Substitutions in a nanobody directed at a DUF424 domain-containing protein

The surface covered by the nanobody consisted mainly of β-strands of the target, a DUF424 domain-containing protein from Nitrososphaerota, together with adjoining loop and helix residues. Aliphatic, aromatic and methionine side chains made up much of it, interspersed with polar and charged groups. All structures and binding outcomes described here were computational estimates, and none was measured.

Target sequence: MFSARSSVYDGNRMLNICDLRMLGSEVAEGELVMRISESCYGGQRVGEEEAAGLLEGSSIINMAGRECVELSIRLGIGSRDAVRHIDGVPFLLVFKA

Starting nanobody sequence: EVQLVESGGGLVKPGGSLRLSCAASGFTLSDYMNFWFRQAPGKEREFVSAINGVGLANYADSVKGRFTISRDNAKNSLYLQMNSLRAEDTAVYYCVTTQNPEGTGDLYWGQGTLVTVSS

Predicted structure:
């Protein structure tokens, strides 16, 4: 299960998506402290099939959590080389040209 | 309530550099995804760069390697360092954020700052 929030500009979709279990969680690494916040990632609750459709249909994708990041990699959207881990949680930001 | 104010635009020769700034008020930038977009005369708005809450950044291919997005959380400000400028970089540059708390997912746009690259 995922939390997905979409924005649209000029017919293009931007997606903020995270693992539902991570929503509201805080991650920290050294001096970095960041919340996987409702304001950024809070939205519609979706299953894997719908999440895959949103990932495929979006031009800019901001991801937090193992399940959504791994899904994006399986779909060929995300790249493992671009993943950043904070407090063991993977994050990924993709722009599709 | 949300306000984004861009500055730092101007006239520069090809090969030159500029640093754009965006001061945010009414919200915390790092709680949202932040962007630079641009619009050249007669063209559609174009994605330039994005940065998320953990500092991951991405860029349009046309600016990759020349432009750098950054954020200073203490100053609640977003920046775009533009190097090796070209005539095709001429545009109005906009600071943009994903809107919250009452938004439907709409983007919030600054007023823009003009960058002109010309000999």
């Amino acid at each position: 299960m995922f939390s997905a929030r979409s924005s649209v500009y000029d017919g293009n979709r931007m997606l903020n998506i995270c693992d539902l279990r991570m929503l509201g969680s805080e991650v920290a690494e050294g001096e970095l402290v960041m919340r996987i916040s409702e304001s950024c990632y809070g939205g519609q609750r979706v299953g894997e099939e719908e999440a895959a459709g949103l990932l495929e249909g979006s031009s800019i994708i901001n991801m937090a959590g193992r399940e959504c990041v791994e899904l994006s990699i399986r779909l060929g959207i995300g790249s493992r080389d671009a993943v950043r881990h904070i407090d063991g949680v993977p994050f990924l930001l993709v722009f599709k040209a | 309530e949300v306000q984004l104010v861009e500055s730092g635009g101007g006239l520069v020769k090809p090969g030159g550099s500029l640093r754009l700034s965006c001061a945010a008020s009414g919200f915390t930038l790092s709680d949202y995804m932040n962007f630079w977009f641009r619009q050249a005369p007669g063209k559609e708005r174009e994605f330039v760069s994005a940065i998320n809450g953990v500092g991951l950044a991405n860029y349009a291919d046309s600016v990759k390697g020349r432009f750098t997005i950054s954020r200073d959380n203490a100053k609640n400000s977003l920046y775009l360092q533009m190097n090796s400028l070209r005539a095709e970089d001429t545009a109005v540059y906009y600071c943009v954020t994903t809107q919250n708390p009452e938004g439907t997912g709409d983007l919030y746009w600054g007023q823009g700052t003009l960058v002109t690259v010309s000999s």

Residues were numbered sequentially along each chain, without an antibody numbering scheme. Every substitution was made in the nanobody, whose complementarity-determining regions are termed CDR1, CDR2 and CDR3. Each mutant was compared with the parent sequence, meaning the best design at that point, and its substitutions were carried forward only where stated.

1. N52→M, in CDR2, was predicted to bind far worse. N52 had formed a hydrogen bond with target N62, whereas methionine lay against target M34. Nanobody V54 lost its own contact with M34 and its backbone hydrogen bond to target R84. The longer, nonpolar side chain probably both removed a polar pairing and disturbed the neighboring part of the loop.

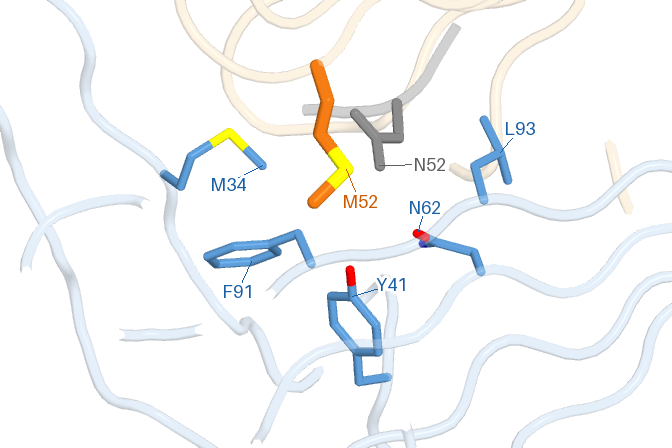
N52→M, with the old side chain in gray, the new one in orange and target residues, including M34 and N62, in blue. Dashes in these pictures mark polar contacts in a single prediction; the text follows the consensus of the predictions, so the two can differ.

2. M33→Q in CDR1, combined with G53→T in CDR2, was computed to be highly unfavorable. In the parent sequence, M33 rested on target N62 and G53 grazed target M34. The mutant could not be placed reliably on the target, so its contacts were unknown and neither substitution could be singled out.

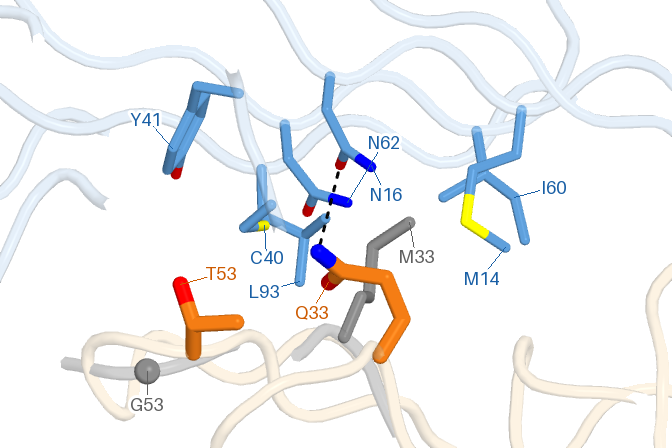
M33→Q and G53→T, shown with target M14, Y41, I60 and N62.

3. The CDR2 substitution I51→L left predicted binding about the same. Both isomers made only marginal contact with target L93, although nanobody L56 gained packing against that residue. An exchange that preserved size and hydrophobicity appeared to be tolerated at this peripheral position.

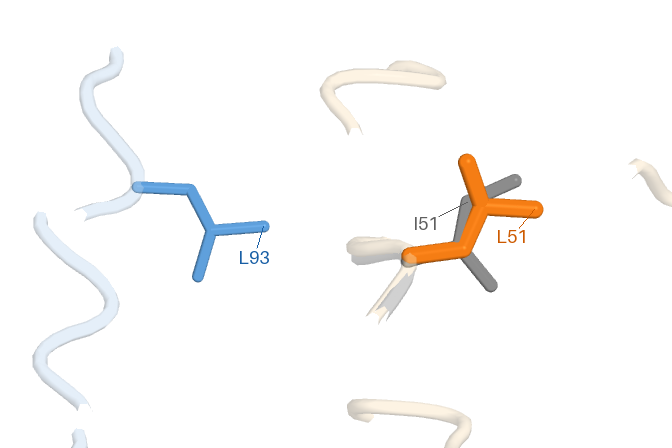
I51→L beside target L93.

4. With L56→I in CDR2, the nanobody was predicted to bind worse. Leucine had packed against target R84, F91 and L92, and isoleucine kept R84 and F91 but lost L92. Moving the branch closer to the backbone may have given a poorer fit to these strand residues, despite the unchanged volume.

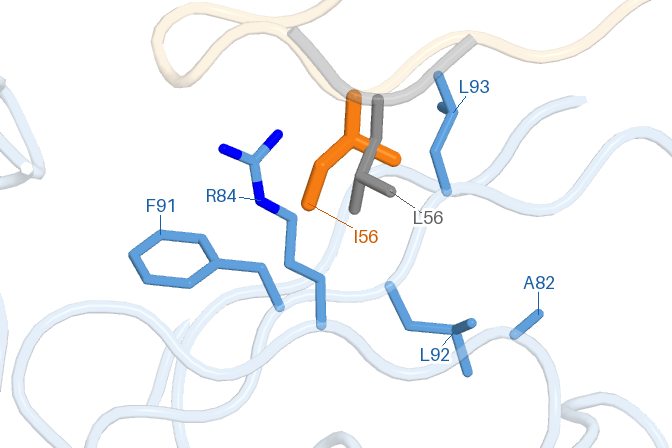
L56→I among target R84, F91, L92 and L93.

5. The adjacent CDR2 substitutions L56→E and A57→R were computed to be strongly unfavorable. Glutamate retained leucine's packing partners, added target L93 and formed hydrogen bonds to the target backbone at R84, L92 and L93. Arginine, like alanine, only brushed L93. The added contacts did not explain the result. One possible cost was the removal of water from a carboxylate in a largely nonpolar site.

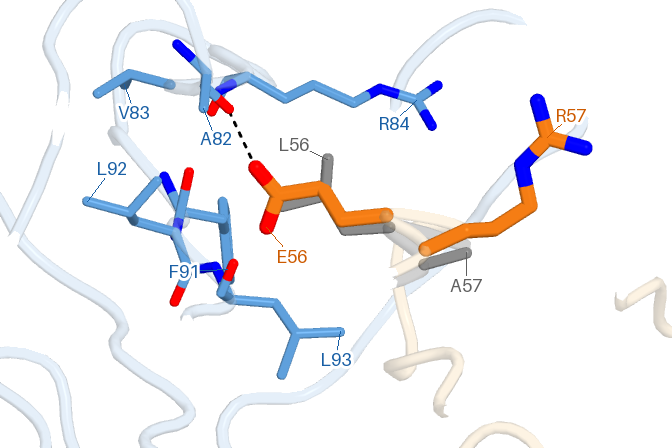
L56→E and A57→R with target R84, F91, L92 and L93.

6. A mutant carrying L56→D and N58→L, both in CDR2, was predicted to bind worse. Aspartate formed a salt bridge with target R84 and met L93, but gave up F91 and L92. Leucine at position 58 added target V94 to its contacts with L93 and F95 while losing asparagine's hydrogen bond to the L93 backbone. Reduced hydrophobic packing at position 56 was a plausible cause, though the effects were not separated.

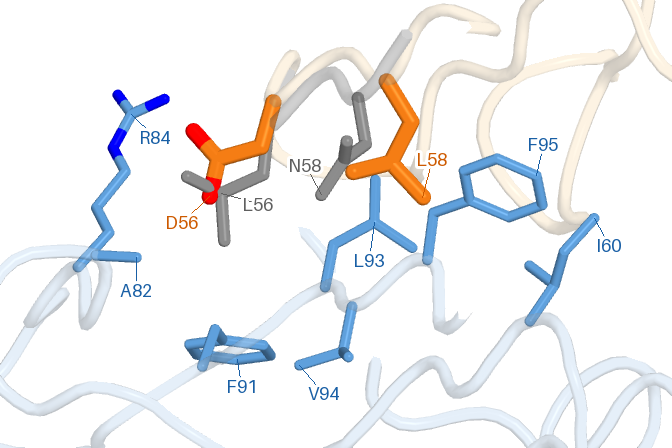
L56→D and N58→L with target R84, F91, L93, V94 and F95.

7. Together, A57→F and Y59→L in CDR2 were computed to be unfavorable. Phenylalanine engaged target L93 no more than alanine had, and leucine lost tyrosine's light contact with target F95. The backbone hydrogen bond from nanobody G105 to target S7 also disappeared. With so little direct contact at either position, an indirect effect on the nanobody's shape or placement seemed possible.

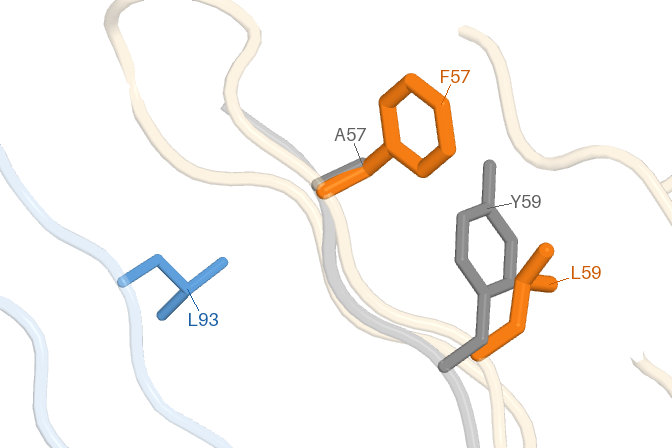
A57→F and Y59→L near target L93.

8. Y32→R in CDR1 with I51→P in CDR2 was predicted to bind much worse. Y32 had lain against S39 in a target helix, and I51 had scarcely reached target L93. No dependable model of the mutant complex emerged. Proline could have distorted the backbone, or arginine could have been a poor replacement for the aromatic ring.

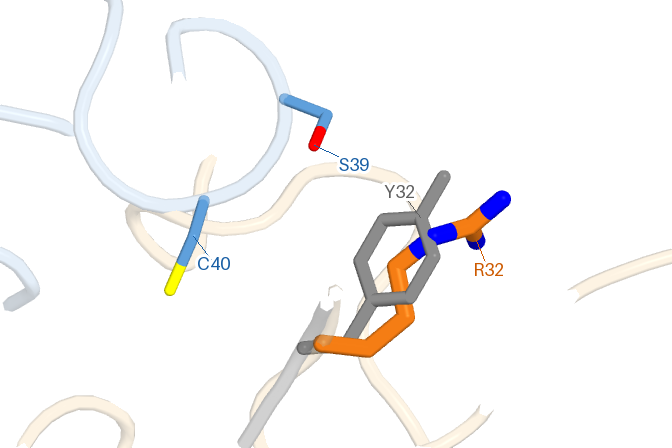
Y32→R, superimposed on the pose of the parent sequence, with target S39 and C40.

9. Pairing Y32→D in CDR1 with N52→L in CDR2 was computed to be very unfavorable. Aspartate replaced tyrosine's packing with hydrogen bonds to target S39 and the C40 backbone. Leucine lost the hydrogen bond to target N62 and settled against M34, while nanobody V54 lost its M34 contact and its backbone bond to target R84. The resemblance to mutant 1 suggested that a nonpolar residue at position 52 was at least partly responsible.

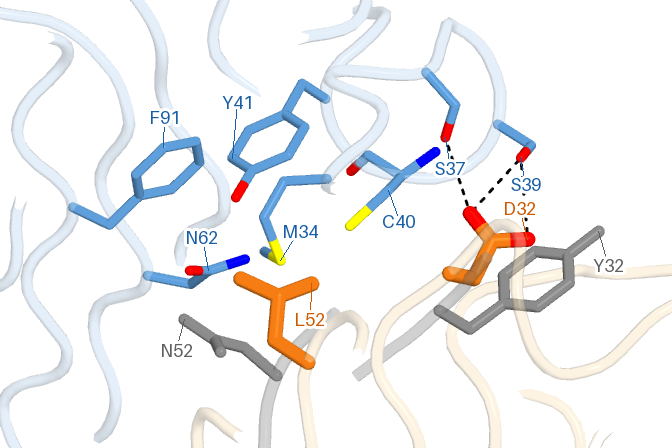
Y32→D and N52→L with target M34, S39, C40 and N62.

10. The CDR2 mutant with G53→I and L56→F was predicted to bind far worse. Where glycine had skimmed target M34, isoleucine reached target Y41. Phenylalanine kept target R84 and F91 but not L92, and nanobody N58 lost contact with target F95. Enlarging two nearby residues may have kept the loop from seating as before.

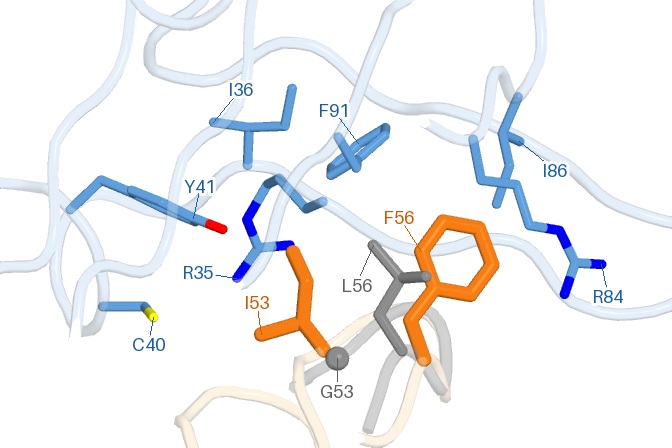
G53→I and L56→F with target Y41, R84, I86 and F91.

11. In CDR3, T98→H plus L107→T was computed to be unfavorable. T98 had been at the fringe of target S7 and N16, and histidine made a hydrogen bond to S7. L107 had covered target S7, Y9 and M14, of which the smaller threonine retained only M14. The new polar bond may not have compensated for the lost packing.

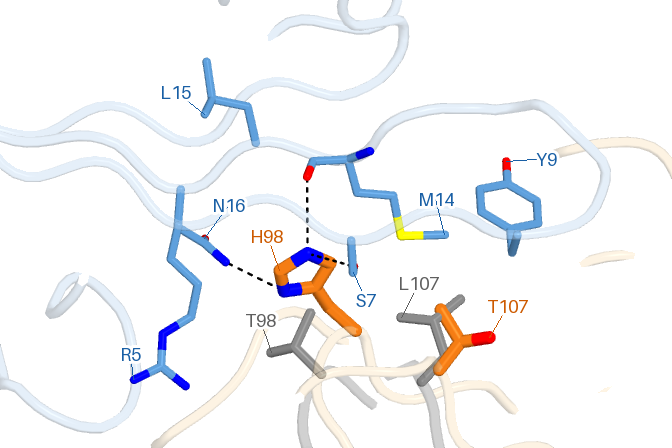
T98→H and L107→T with target S7, Y9, M14 and N16.

12. G55→D in CDR2 with D106→E in CDR3 was predicted to bind better. G55 had lacked a persistent partner, whereas aspartate lightly touched target L32 and R84. The glancing contact at position 106 moved from target S7 to V8, and nanobody T98 replaced L107 against target M14. These small changes offered no clear explanation, although attraction between the new aspartate and R84 was conceivable. Both substitutions entered the parent sequence.

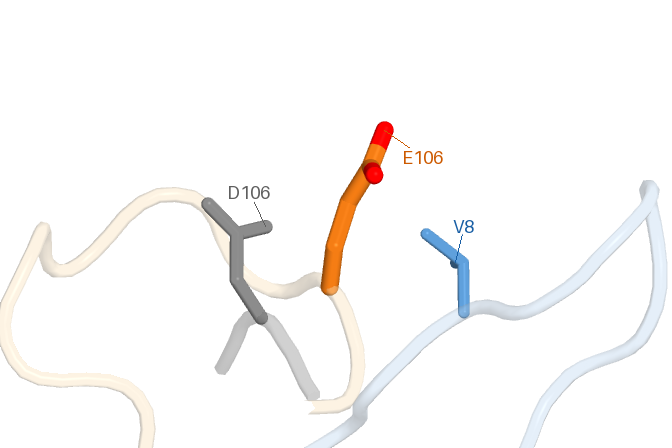
D106→E beside target V8.

13. Combining D31→S in CDR1 with L56→G in CDR2 was computed to be highly unfavorable. Position 31 stayed at the margin of target S37 and C40. Leucine, which in this parent sequence contacted target R84, F91, L92 and L93, gave way to a glycine that only grazed L93. Loss of that hydrophobic side chain was the likelier cause.

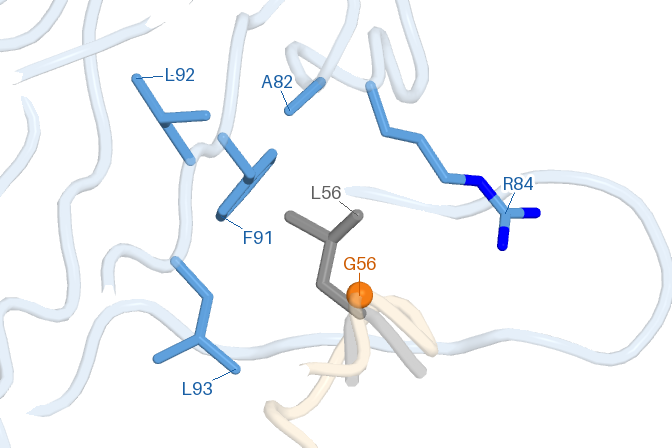
L56→G with target R84, F91, L92 and L93.

14. The CDR3 mutant G105→W was predicted to bind worse. Glycine had made a main-chain hydrogen bond with the backbone of target V8. Tryptophan instead lay against target R5 and S6, and nanobody L107 took over from M33 and T98 at target M14. Glycine's small size and flexibility probably permitted a close approach to the target strand that the bulky ring prevented.

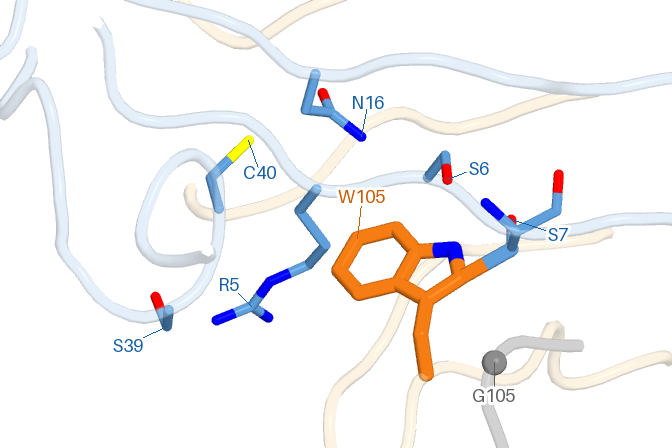
G105→W with target R5, S6, S7 and N16.

15. Y32→R in CDR1, this time with A50→G in CDR2, was computed to be strongly unfavorable. Y32 had rested on target S39, while A50 had minimal contact with target L93. As with mutant 8, the modelling gave no reliable binding orientation. The shared arginine was therefore suspect, although it was never examined alone.

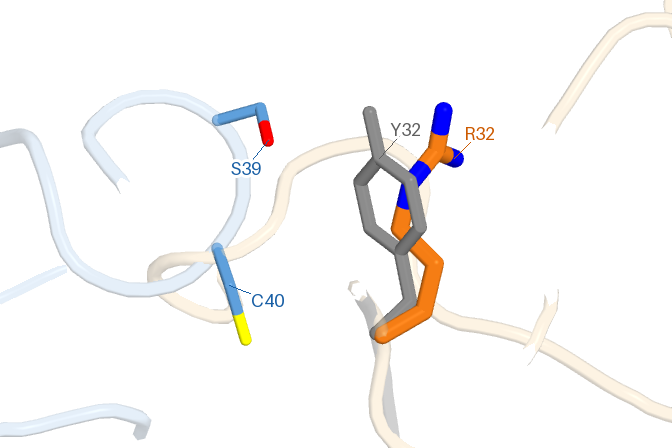
Y32→R, overlaid on the pose of the parent sequence, near target S39 and C40.

16. With M33→F in CDR1 and N58→Y in CDR2, the nanobody was predicted to bind much worse. Methionine had contacted target M14, N62 and L93, but phenylalanine kept only N62. Tyrosine remained against target L93 and F95 without the hydrogen bond to the L93 backbone. Nanobody F35 and F47 both lost target I60, suggesting that the added rings propped the surfaces apart.

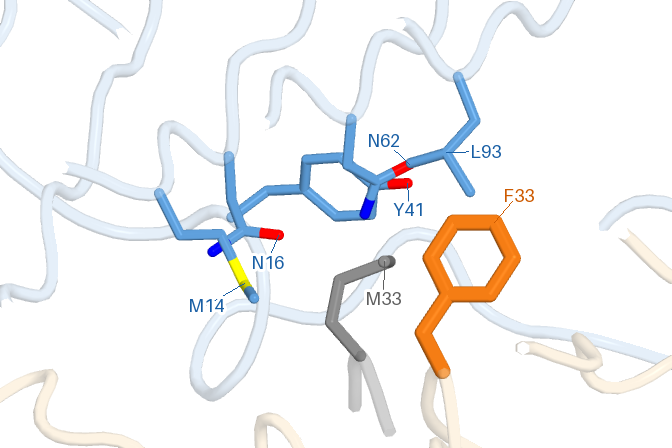
M33→F with target M14, N16, N62 and L93.

17. N58→V, in CDR2, was computed to be favorable. Valine gave up the hydrogen bond to the backbone of target L93 but packed against L93, V94 and F95. Among other shifts, nanobody N52 gained contact with L93 as M33 lost it. A compact nonpolar residue apparently suited this hydrophobic strand. Leucine had reached the same residues in mutant 6, where its greater size or the accompanying L56→D might have outweighed any benefit. N58→V was carried forward.

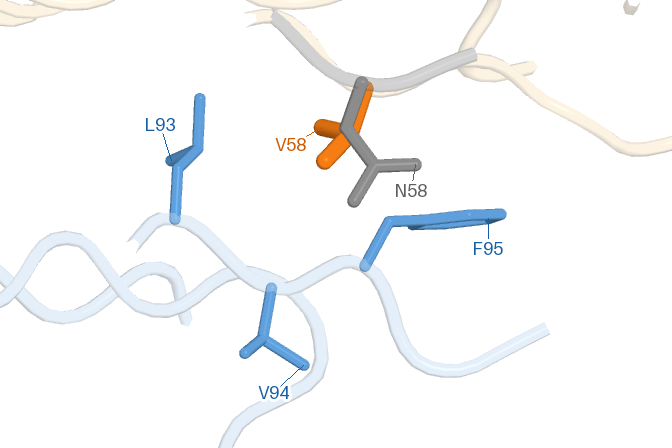
N58→V against target L93, V94 and F95.

18. M33→V in CDR1 together with N100→D in CDR3 was predicted to bind better. Position 33 exchanged target I60 for M14 and kept N62, while position 100 lost its faint contact with target R5. Nanobody Y32 gained a hydrogen bond to target S39 and packing against C40, and T98 replaced F37 and L107 at target M14. The shorter valine may have let CDR1 settle closer, but its contribution was not isolated. Both substitutions joined the parent sequence.

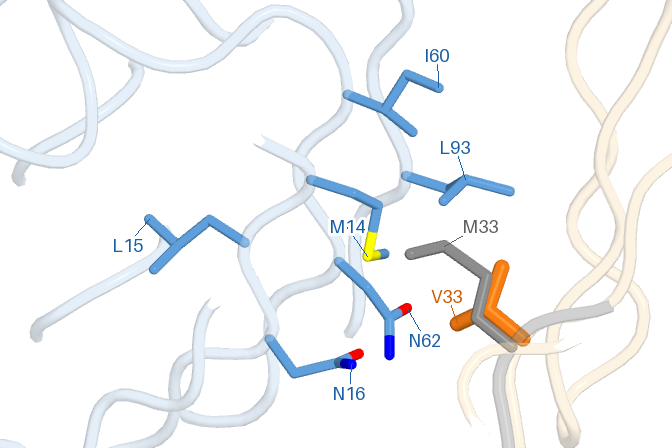
M33→V with target M14, I60, N62 and L93.

19. F35→P in CDR1 plus L56→I in CDR2 was computed to be unfavorable. Phenylalanine had spanned target M14 and I60, whereas proline reached only M14 and may also have strained the backbone. Isoleucine here retained target R84, F91 and L92 and added L93. Lost contacts thus pointed to position 35, although mutant 4 indicated that L56→I could also have contributed.

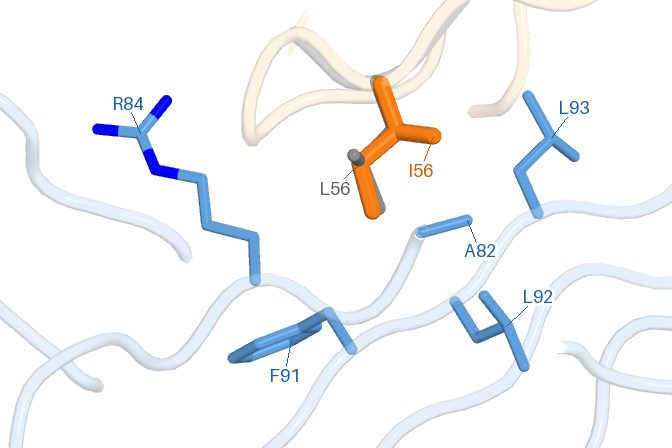
L56→I with target A82, R84, F91, L92 and L93.

The best design overall was mutant 18, which differed from the start by M33→V, G55→D, N58→V, N100→D and D106→E. It was predicted to bind far better than the starting nanobody, and its interface was modelled with confidence.

Final nanobody sequence: EVQLVESGGGLVKPGGSLRLSCAASGFTLSDYVNFWFRQAPGKEREFVSAINGVDLAVYADSVKGRFTISRDNAKNSLYLQMNSLRAEDTAVYYCVTTQDPEGTGELYWGQGTLVTVSS

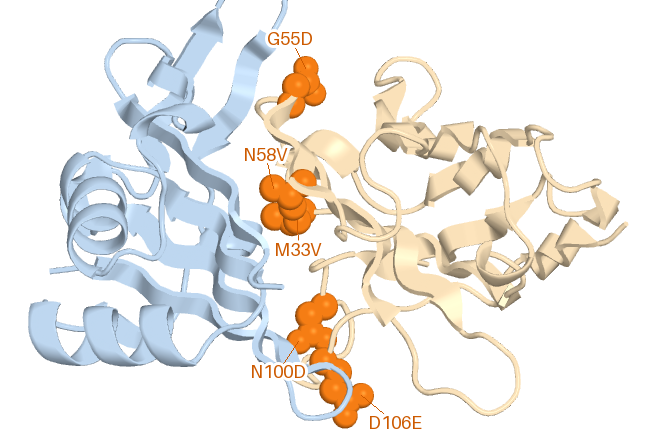
The whole final complex, with the target in pale blue, the nanobody in pale orange and side chains that differ from the start as orange spheres.

The predictions favored closely fitted hydrophobic side chains over the target's strands, supported by specific polar bonds. In CDR2, this meant asparagine at position 52 to bond with target N62, leucine at 56 against target R84, F91 and L92, and valine at 58 against target L93 and F95. In CDR1, it meant tyrosine at 32 on target S39 and C40, valine at 33 on M14 and N62, and phenylalanine at 35 across M14 and I60. In CDR3, G105 and L107 paired with the backbone of target V8, with L107 also covering target S7 and Y9 and T98 meeting target M14.

Other nanobody residues carried part of the interface but were never varied. V54 lay among target L32, M34, I86 and F91. In the framework, F37 met target Y9, F47 met target I60 and F95, and R45 formed a salt bridge with target D10. The acidic residues retained at positions 55, 100 and 106 made little contact and, like V33, were assessed only in pairs.

The predictions argued most directly against methionine at position 52, isoleucine at 56 and tryptophan at 105. Paired substitutions also suggested avoiding leucine at 52, arginine at 32, a β-branched residue in place of G53, aromatic rings at 33 and 58, proline at 35 or 51, and a charged, aromatic or absent side chain at 56, even where new hydrogen bonds or a salt bridge formed.